Scientist: A valine stands out from a helix at this site. Which protein does it belong to?

Colleague: The target, a DUF4468 domain-containing protein from Cytophagales. Every structure and outcome we discuss comes from computation, with nothing measured.

Scientist: The target sequence is: MKTLLSLFLTACSIVLFAQGNTSYGNFKLADQEILYQKVFAQDSITAAKLTEFYKAQPFVANLQTTADEVTFDMNDIIVDYKKFQFTQVATPPIIQTGKYSGKVTVGVKDGKYRVTVRSIQLTGDIGYKKITAKDNLTNYAAKNNGTIMNQEWCKPNTLGLLDKSFTDKLQYVEKGKKKDGDDW

The starting minibinder is: NDNEPEYYEYEKDGDKVEIAILYYPQQGYYEVAVLRESKKGEYSWRYYKFKSEKAARRKFERLKQ

Modelled complex:
Amino acid sequence: MKTLLSLFLTACSIVLFAQGNTSYGNFKLADQEILYQKVFAQDSITAAKLTEFYKAQPFVANLQTTADEVTFDMNDIIVDYKKFQFTQVATPPIIQTGKYSGKVTVGVKDGKYRVTVRSIQLTGDIGYKKITAKDNLTNYAAKNNGTIMNQEWCKPNTLGLLDKSFTDKLQYVEKGKKKDGDDW
Amino acid sequence: NDNEPEYYEYEKDGDKVEIAILYYPQQGYYEVAVLRESKKGEYSWRYYKFKSEKAARRKFERLKQ
């Protein structure tokens, strides 16, 4: 009992440290590009239910559905940092002023769906310059030609807030239920 | 997370000033963040990095005027 518990805690610590080189939260590097990817558990999920949900969202364009897949463009995502209990001063300029976009693929399997966001672009004030034309997030959140995460982005108030924002926007909500923070 | 930022705000010459102390455990440093909003609504950000909490707190207190 004690030995098994001790091994489990050690293993968890090792996993946490490994995320810093090529991943942070649900962001990871693949093929020299940063992408978001998360698997959500959802009983009785179908491509049709996902289509109905995403079609109603103001950030969705060019939605297409196949048997087990939904694809669309995601535009003008703004990070509501106050919803996640960050203050303005504690939130980097690029997170509070940024607009994010990407190409979304949602794959469906029994009882779950996987959201992948590629070609993530941003505009906004990064502090040392203003990004006025869409540019790839990889150029800022990664280093060494997209092979190593930029540690200055691997923070709760930076990629952590972007992770929470993408998750909040892209997570399926059953008809008639409300998300946290959507109670108007 | 478990490092809630200490926060202070004031006005000076029509500008709004907000200051926070932040800790980044994965990176192992403290940051004093300063946000200024001018009379015209223009924002500027400044950040000061410190290895120790004591140095960060000394800067934070100095910035309060």

Each trial is compared with the reference, the best design so far. What does p.Leu35Met do, in the binder's third strand?

Colleague: It ranks higher and becomes the reference. Methionine lies against target Gln88 and Val89, as leucine does, and its flexible chain may fit them better. The binder's N-terminal tail also gains contacts with target Gln85, Phe86 and Thr87.

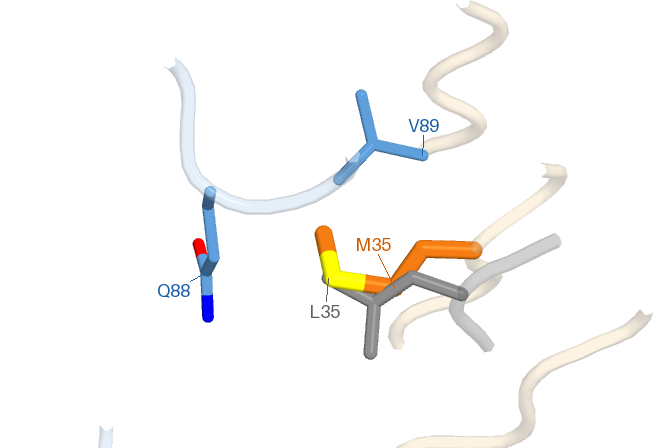
p.Leu35Met beside target Gln88 and Val89, with the old side chain gray, the new one orange and target residues blue. Only one of the repeated predictions is pictured each time, with dashes for its possible hydrogen bonds; the description keeps to bonds found in a majority of the models.

Scientist: What about p.Glu4Tyr, in that tail?

Colleague: Computed binding goes down. Glutamate hydrogen-bonds to target Thr87 and touches Ala90, while tyrosine finds no lasting partner. Binder Asn1 loses contacts too, so the bulky ring may unsettle the tail.

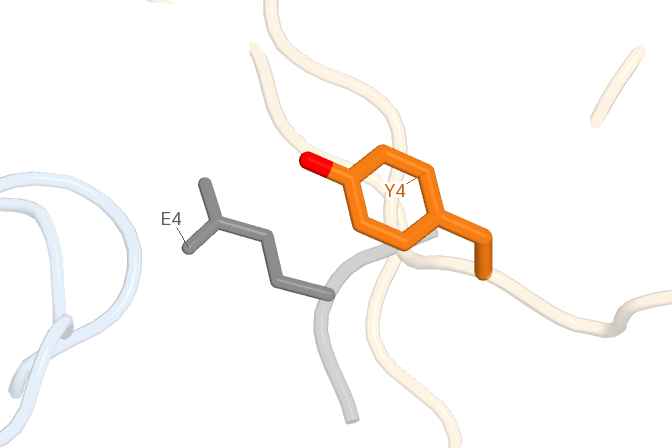
p.Glu4Tyr, with the old binder laid onto the new pose and no target residue close enough to draw.

Scientist: And p.Gln26His, in the loop after the second strand?

Colleague: It ranks far lower. Histidine keeps glutamine's contact with the target's Tyr24 but drops the hydrogen bond to target Gln151. A ring probably cannot reach as the flexible amide does.

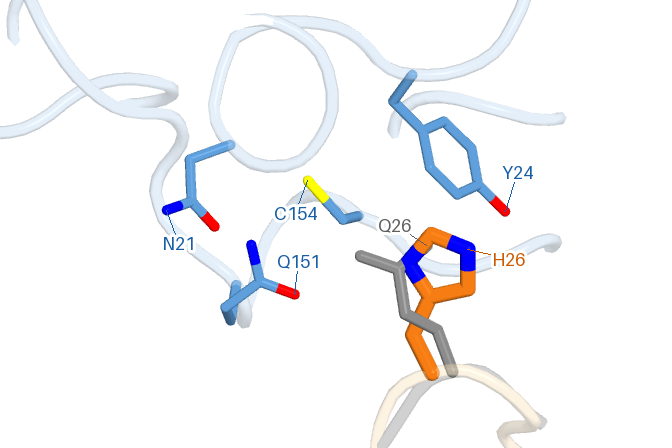
p.Gln26His with target Asn21, Tyr24, Gln151 and Cys154.

Scientist: How do p.Val34Leu and p.Tyr47Met fare together?

Colleague: They come out far behind in the prediction. Either residue at position 34 only grazes target Val89. In the fourth strand, methionine loses tyrosine's faint contact with target Pro93. The binder also shifts on the target, and neither change can be blamed alone.

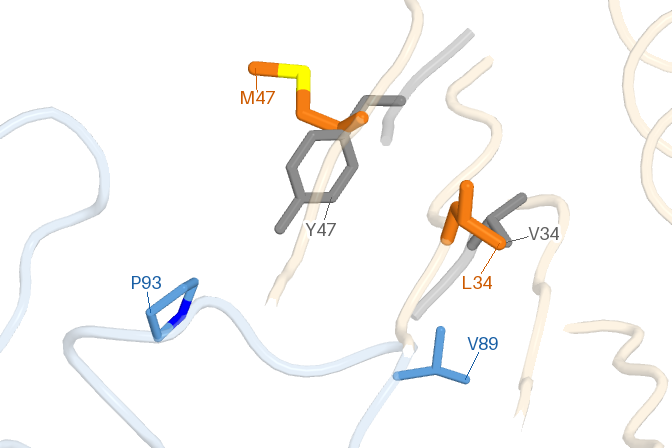
p.Val34Leu and p.Tyr47Met with target Val89 and Pro93.

Scientist: What happens with p.Ile19Val, in the second strand?

Colleague: It ranks much worse. Both side chains merely brush target Val89, so direct contacts don't explain it. Perhaps the smaller residue supports the binder's fold less well.

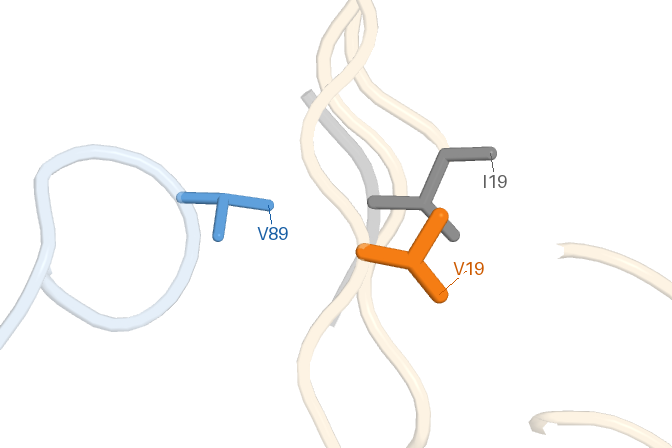
p.Ile19Val near target Val89.

Scientist: And p.Asn1Val with p.Leu22Phe?

Colleague: That design is predicted to bind far more weakly. Valine gives up asparagine's contacts with target Gln85 and Phe86, including a backbone hydrogen bond. Phenylalanine in the second strand meets target Ala90, as leucine does, but may crowd it. This trial cannot separate the effects.

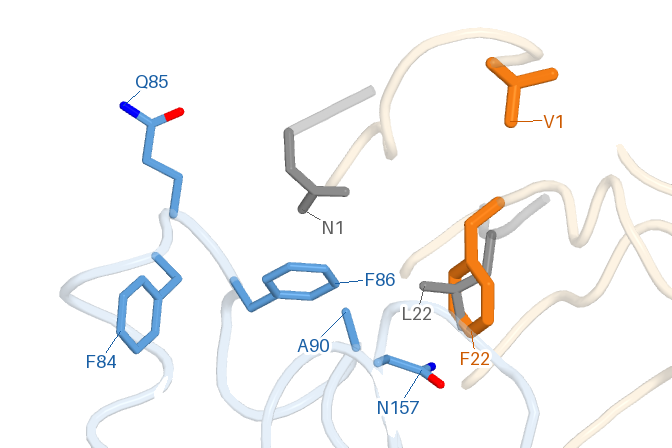
p.Asn1Val and p.Leu22Phe with target Phe84, Gln85, Phe86, Ala90 and Asn157.

Scientist: What comes of p.Tyr7Glu with p.Gln26Phe?

Colleague: Computed binding goes down sharply. Glutamate in the first strand keeps tyrosine's contacts with target Thr87 and Val89 and adds a hydrogen bond to Thr87. Phenylalanine touches target Gln151 but cannot hydrogen-bond to it. That echoes histidine at position 26, though a charge beside nonpolar Val89 could also cost something.

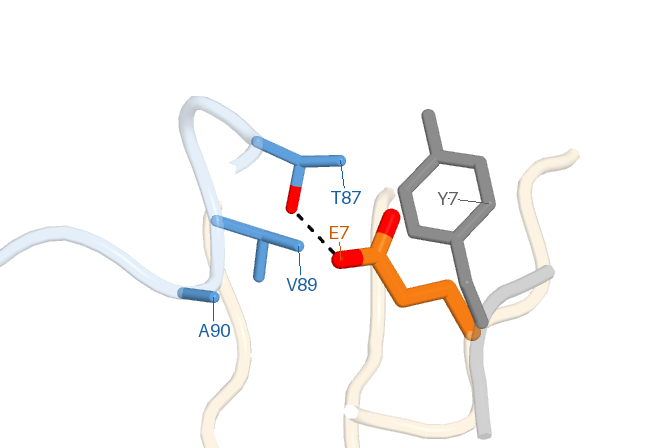
p.Tyr7Glu with target Thr87, Val89 and Ala90.

Scientist: How about p.Asn3Gln and p.Gln27Lys?

Colleague: They rank far lower, and the binder cannot be placed reliably. In the reference, binder Asn3 touches target Pro156, while loop residue Gln27 hydrogen-bonds to the backbone of target Gln151 and Cys154 and rests against Lys155. A lysine there might be repelled by Lys155, but either change could be responsible.

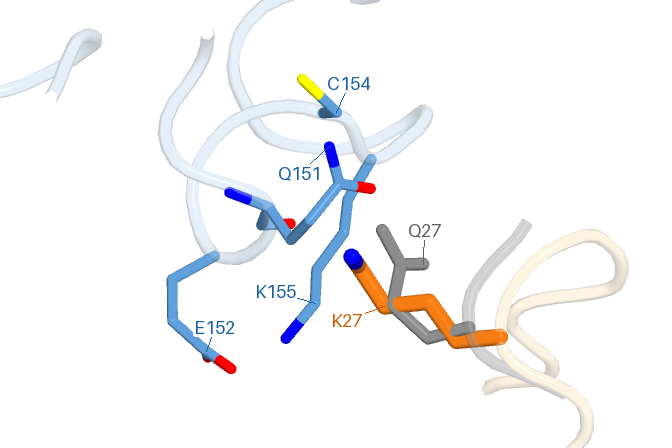
p.Gln27Lys, laid onto the earlier pose, with target Gln151, Glu152, Cys154 and Lys155.

Scientist: What about p.Tyr7Phe with p.Leu22Gly?

Colleague: The pair falls far behind in the prediction, again with an uncertain placement. Position 7, beside target Thr87 and Val89, loses only a hydroxyl. Glycine removes the whole side chain covering target Ala90 and may weaken the strand. I suspect glycine, though nothing isolates it.

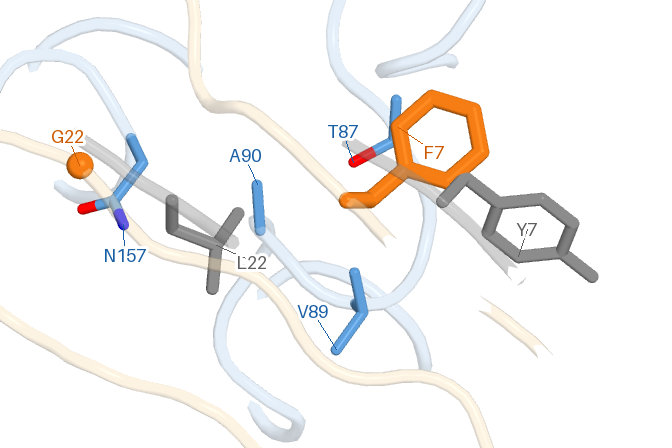
p.Tyr7Phe and p.Leu22Gly with target Thr87, Val89, Ala90 and Asn157.

Scientist: What does p.Met35Gln do?

Colleague: It ranks far worse. Glutamine still meets target Gln88 and Val89 and even adds a hydrogen bond to Gln96. Since leucine and methionine both fare better, burying a polar amide against Val89 probably costs more than that bond returns.

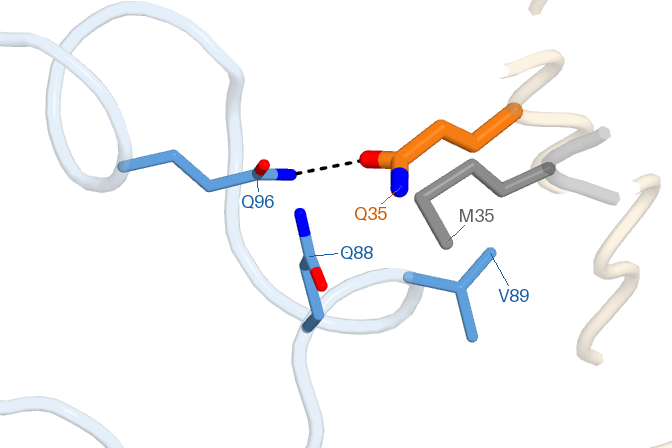
p.Met35Gln with target Gln88, Val89 and Gln96.

Scientist: And p.Gln27Asp?

Colleague: Computed binding goes down steeply, and no trustworthy arrangement emerges. Aspartate might seem to suit target Lys155, but it is shorter than glutamine and cannot donate hydrogen bonds to backbone carbonyls. The neutral amide appears to matter beside target Gln151 and Cys154.

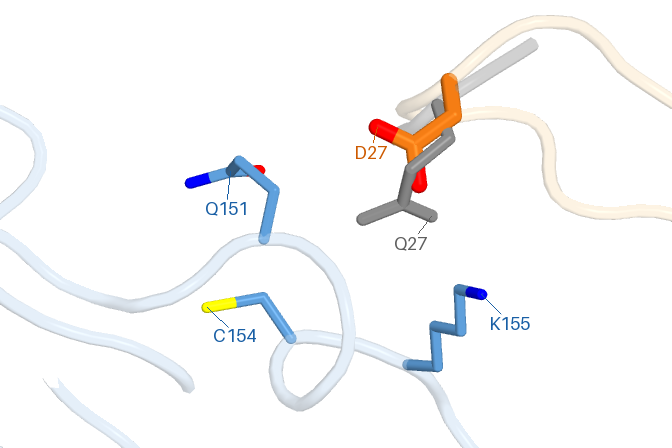
p.Gln27Asp, laid onto the earlier pose, with target Gln151, Cys154 and Lys155.

Scientist: How does p.Asn1Val do by itself?

Colleague: It ranks lower. Valine does not hold target Gln85 and Phe86 as asparagine does, and the tail's contacts rearrange. The drop is smaller than with p.Leu22Phe included, suggesting that phenylalanine adds its own penalty.

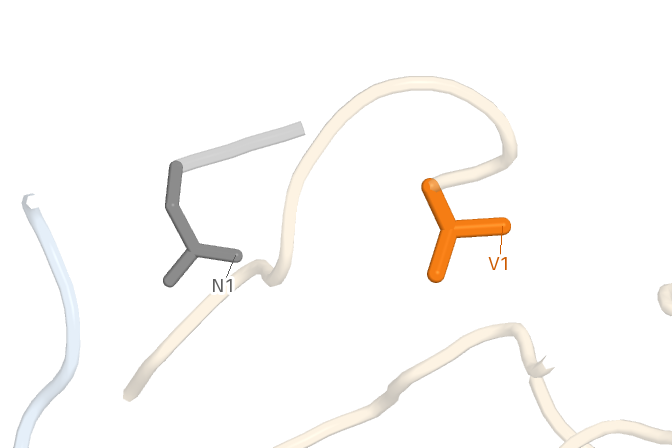
p.Asn1Val, with the old binder laid onto the new pose and no target residue near enough to draw.

Scientist: What about p.Trp45Tyr, in the fourth strand?

Colleague: It comes out ahead in the prediction and joins Met35 in the reference. Tryptophan spreads across target Gln88, Val89, Pro93 and Gln96. Tyrosine keeps Pro93 and hydrogen-bonds to Gln96, while binder Ala33 now reaches Val89. The smaller ring may let the sheet settle closer.

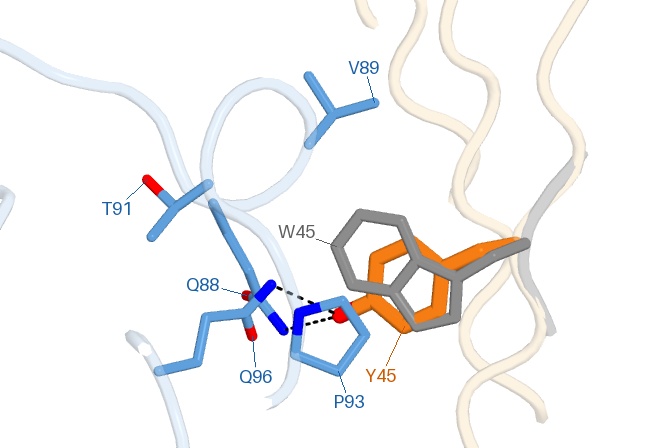
p.Trp45Tyr with target Gln88, Val89, Thr91, Pro93 and Gln96.

Scientist: And p.Asn3Phe with p.Pro5Leu?

Colleague: This design is predicted to bind more tightly, so both changes carry forward. Asparagine touches only target Pro156, whereas phenylalanine also reaches Phe86 and Asn157, although binder Asn1 lets go. Neither residue at position 5 makes lasting contact. The ring plausibly suits this largely nonpolar patch, but leucine could contribute by reshaping the backbone.

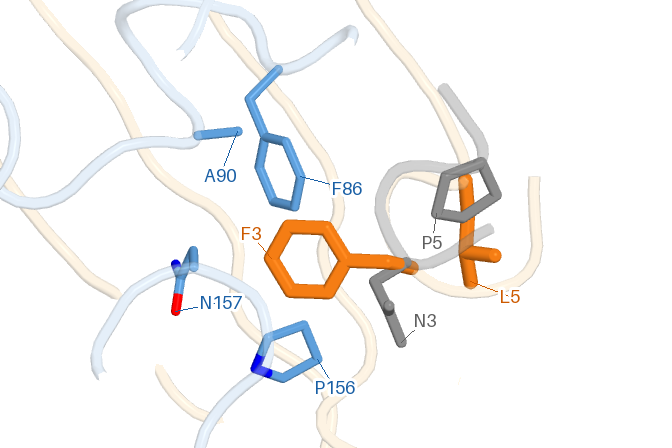
p.Asn3Phe and p.Pro5Leu with target Phe86, Ala90, Pro156 and Asn157.

Scientist: What follows from p.Phe3Tyr?

Colleague: It ranks about level, so phenylalanine stays. Tyrosine keeps only target Pro156, but binder Asn1 regains target Gln85 and Phe86, which may compensate.

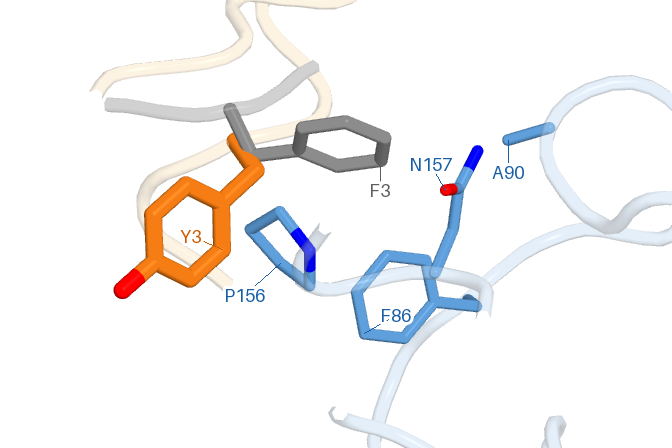
p.Phe3Tyr with target Phe86, Ala90, Pro156 and Asn157.

Scientist: And p.Glu4Ala?

Colleague: Computed binding is essentially unchanged, and the reference keeps glutamate. Alanine loses the hydrogen bond to target Thr87, so that bond seems dispensable here. Tyrosine's earlier penalty may reflect bulk, though that reference had a different tail.

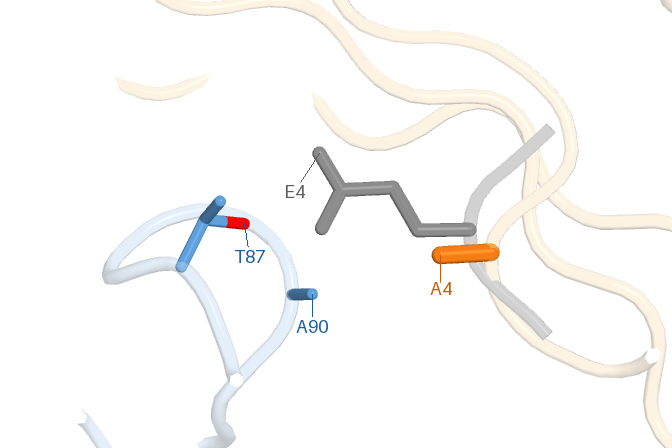
p.Glu4Ala with target Thr87 and Ala90.

Scientist: What about p.Tyr24Asp, in the binder's second strand?

Colleague: It ranks much lower. Tyrosine lies along target Lys155 and hydrogen-bonds to Asn157, while aspartate touches only Pro156. Binder Gln26 and Gln27 also lose hydrogen bonds to target Gln151, so the ring probably helps position their loop.

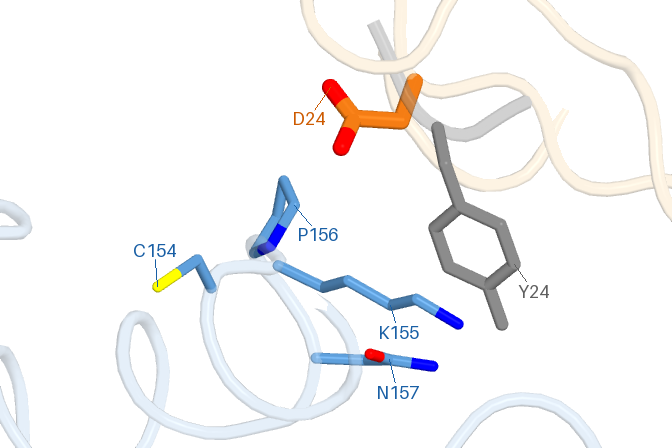
Binder p.Tyr24Asp with target Cys154, Lys155, Pro156 and Asn157.

Scientist: Which design is best overall?

Colleague: The one carrying p.Asn3Phe, p.Pro5Leu, p.Leu35Met and p.Trp45Tyr. It ranks far higher than the start, with a confidently predicted interface.

Its sequence is: NDFELEYYEYEKDGDKVEIAILYYPQQGYYEVAVMRESKKGEYSYRYYKFKSEKAARRKFERLKQ

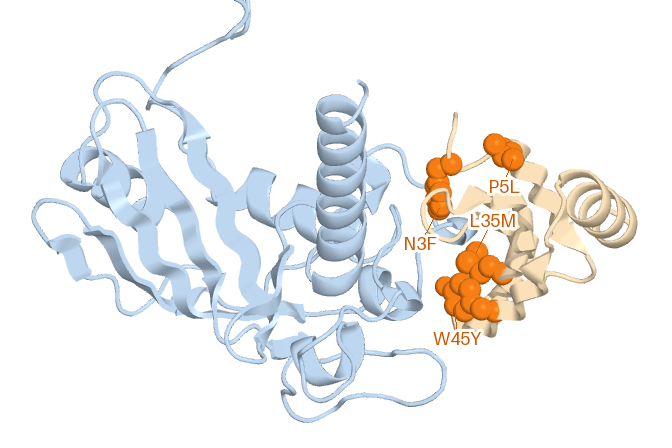
The final complex, with the target pale blue, the binder pale orange and side chains that differ from the start as orange spheres.

Scientist: So what does this target want from a binder?

Colleague: The predictions favor nonpolar cover around target Val89 and Ala90, from binder Met35 and Leu22, with Tyr7 alongside. They favor binder Tyr45 against target Pro93 and Gln96, and tentatively an aromatic ring at position 3 by target Pro156.

From target Gln151 to Asn157, they favor well-placed hydrogen bonds from binder Tyr24, Gln26 and Gln27. Binder Tyr29 bonding to target Lys155 and binder Lys49 pairing with target Glu152 complete that edge, though neither is tested.

They disfavor a polar amide at binder position 35, rings at 26, aspartate at 24 or 27, a bulky ring at 4, and trimming Ile19, despite its marginal contact with the target.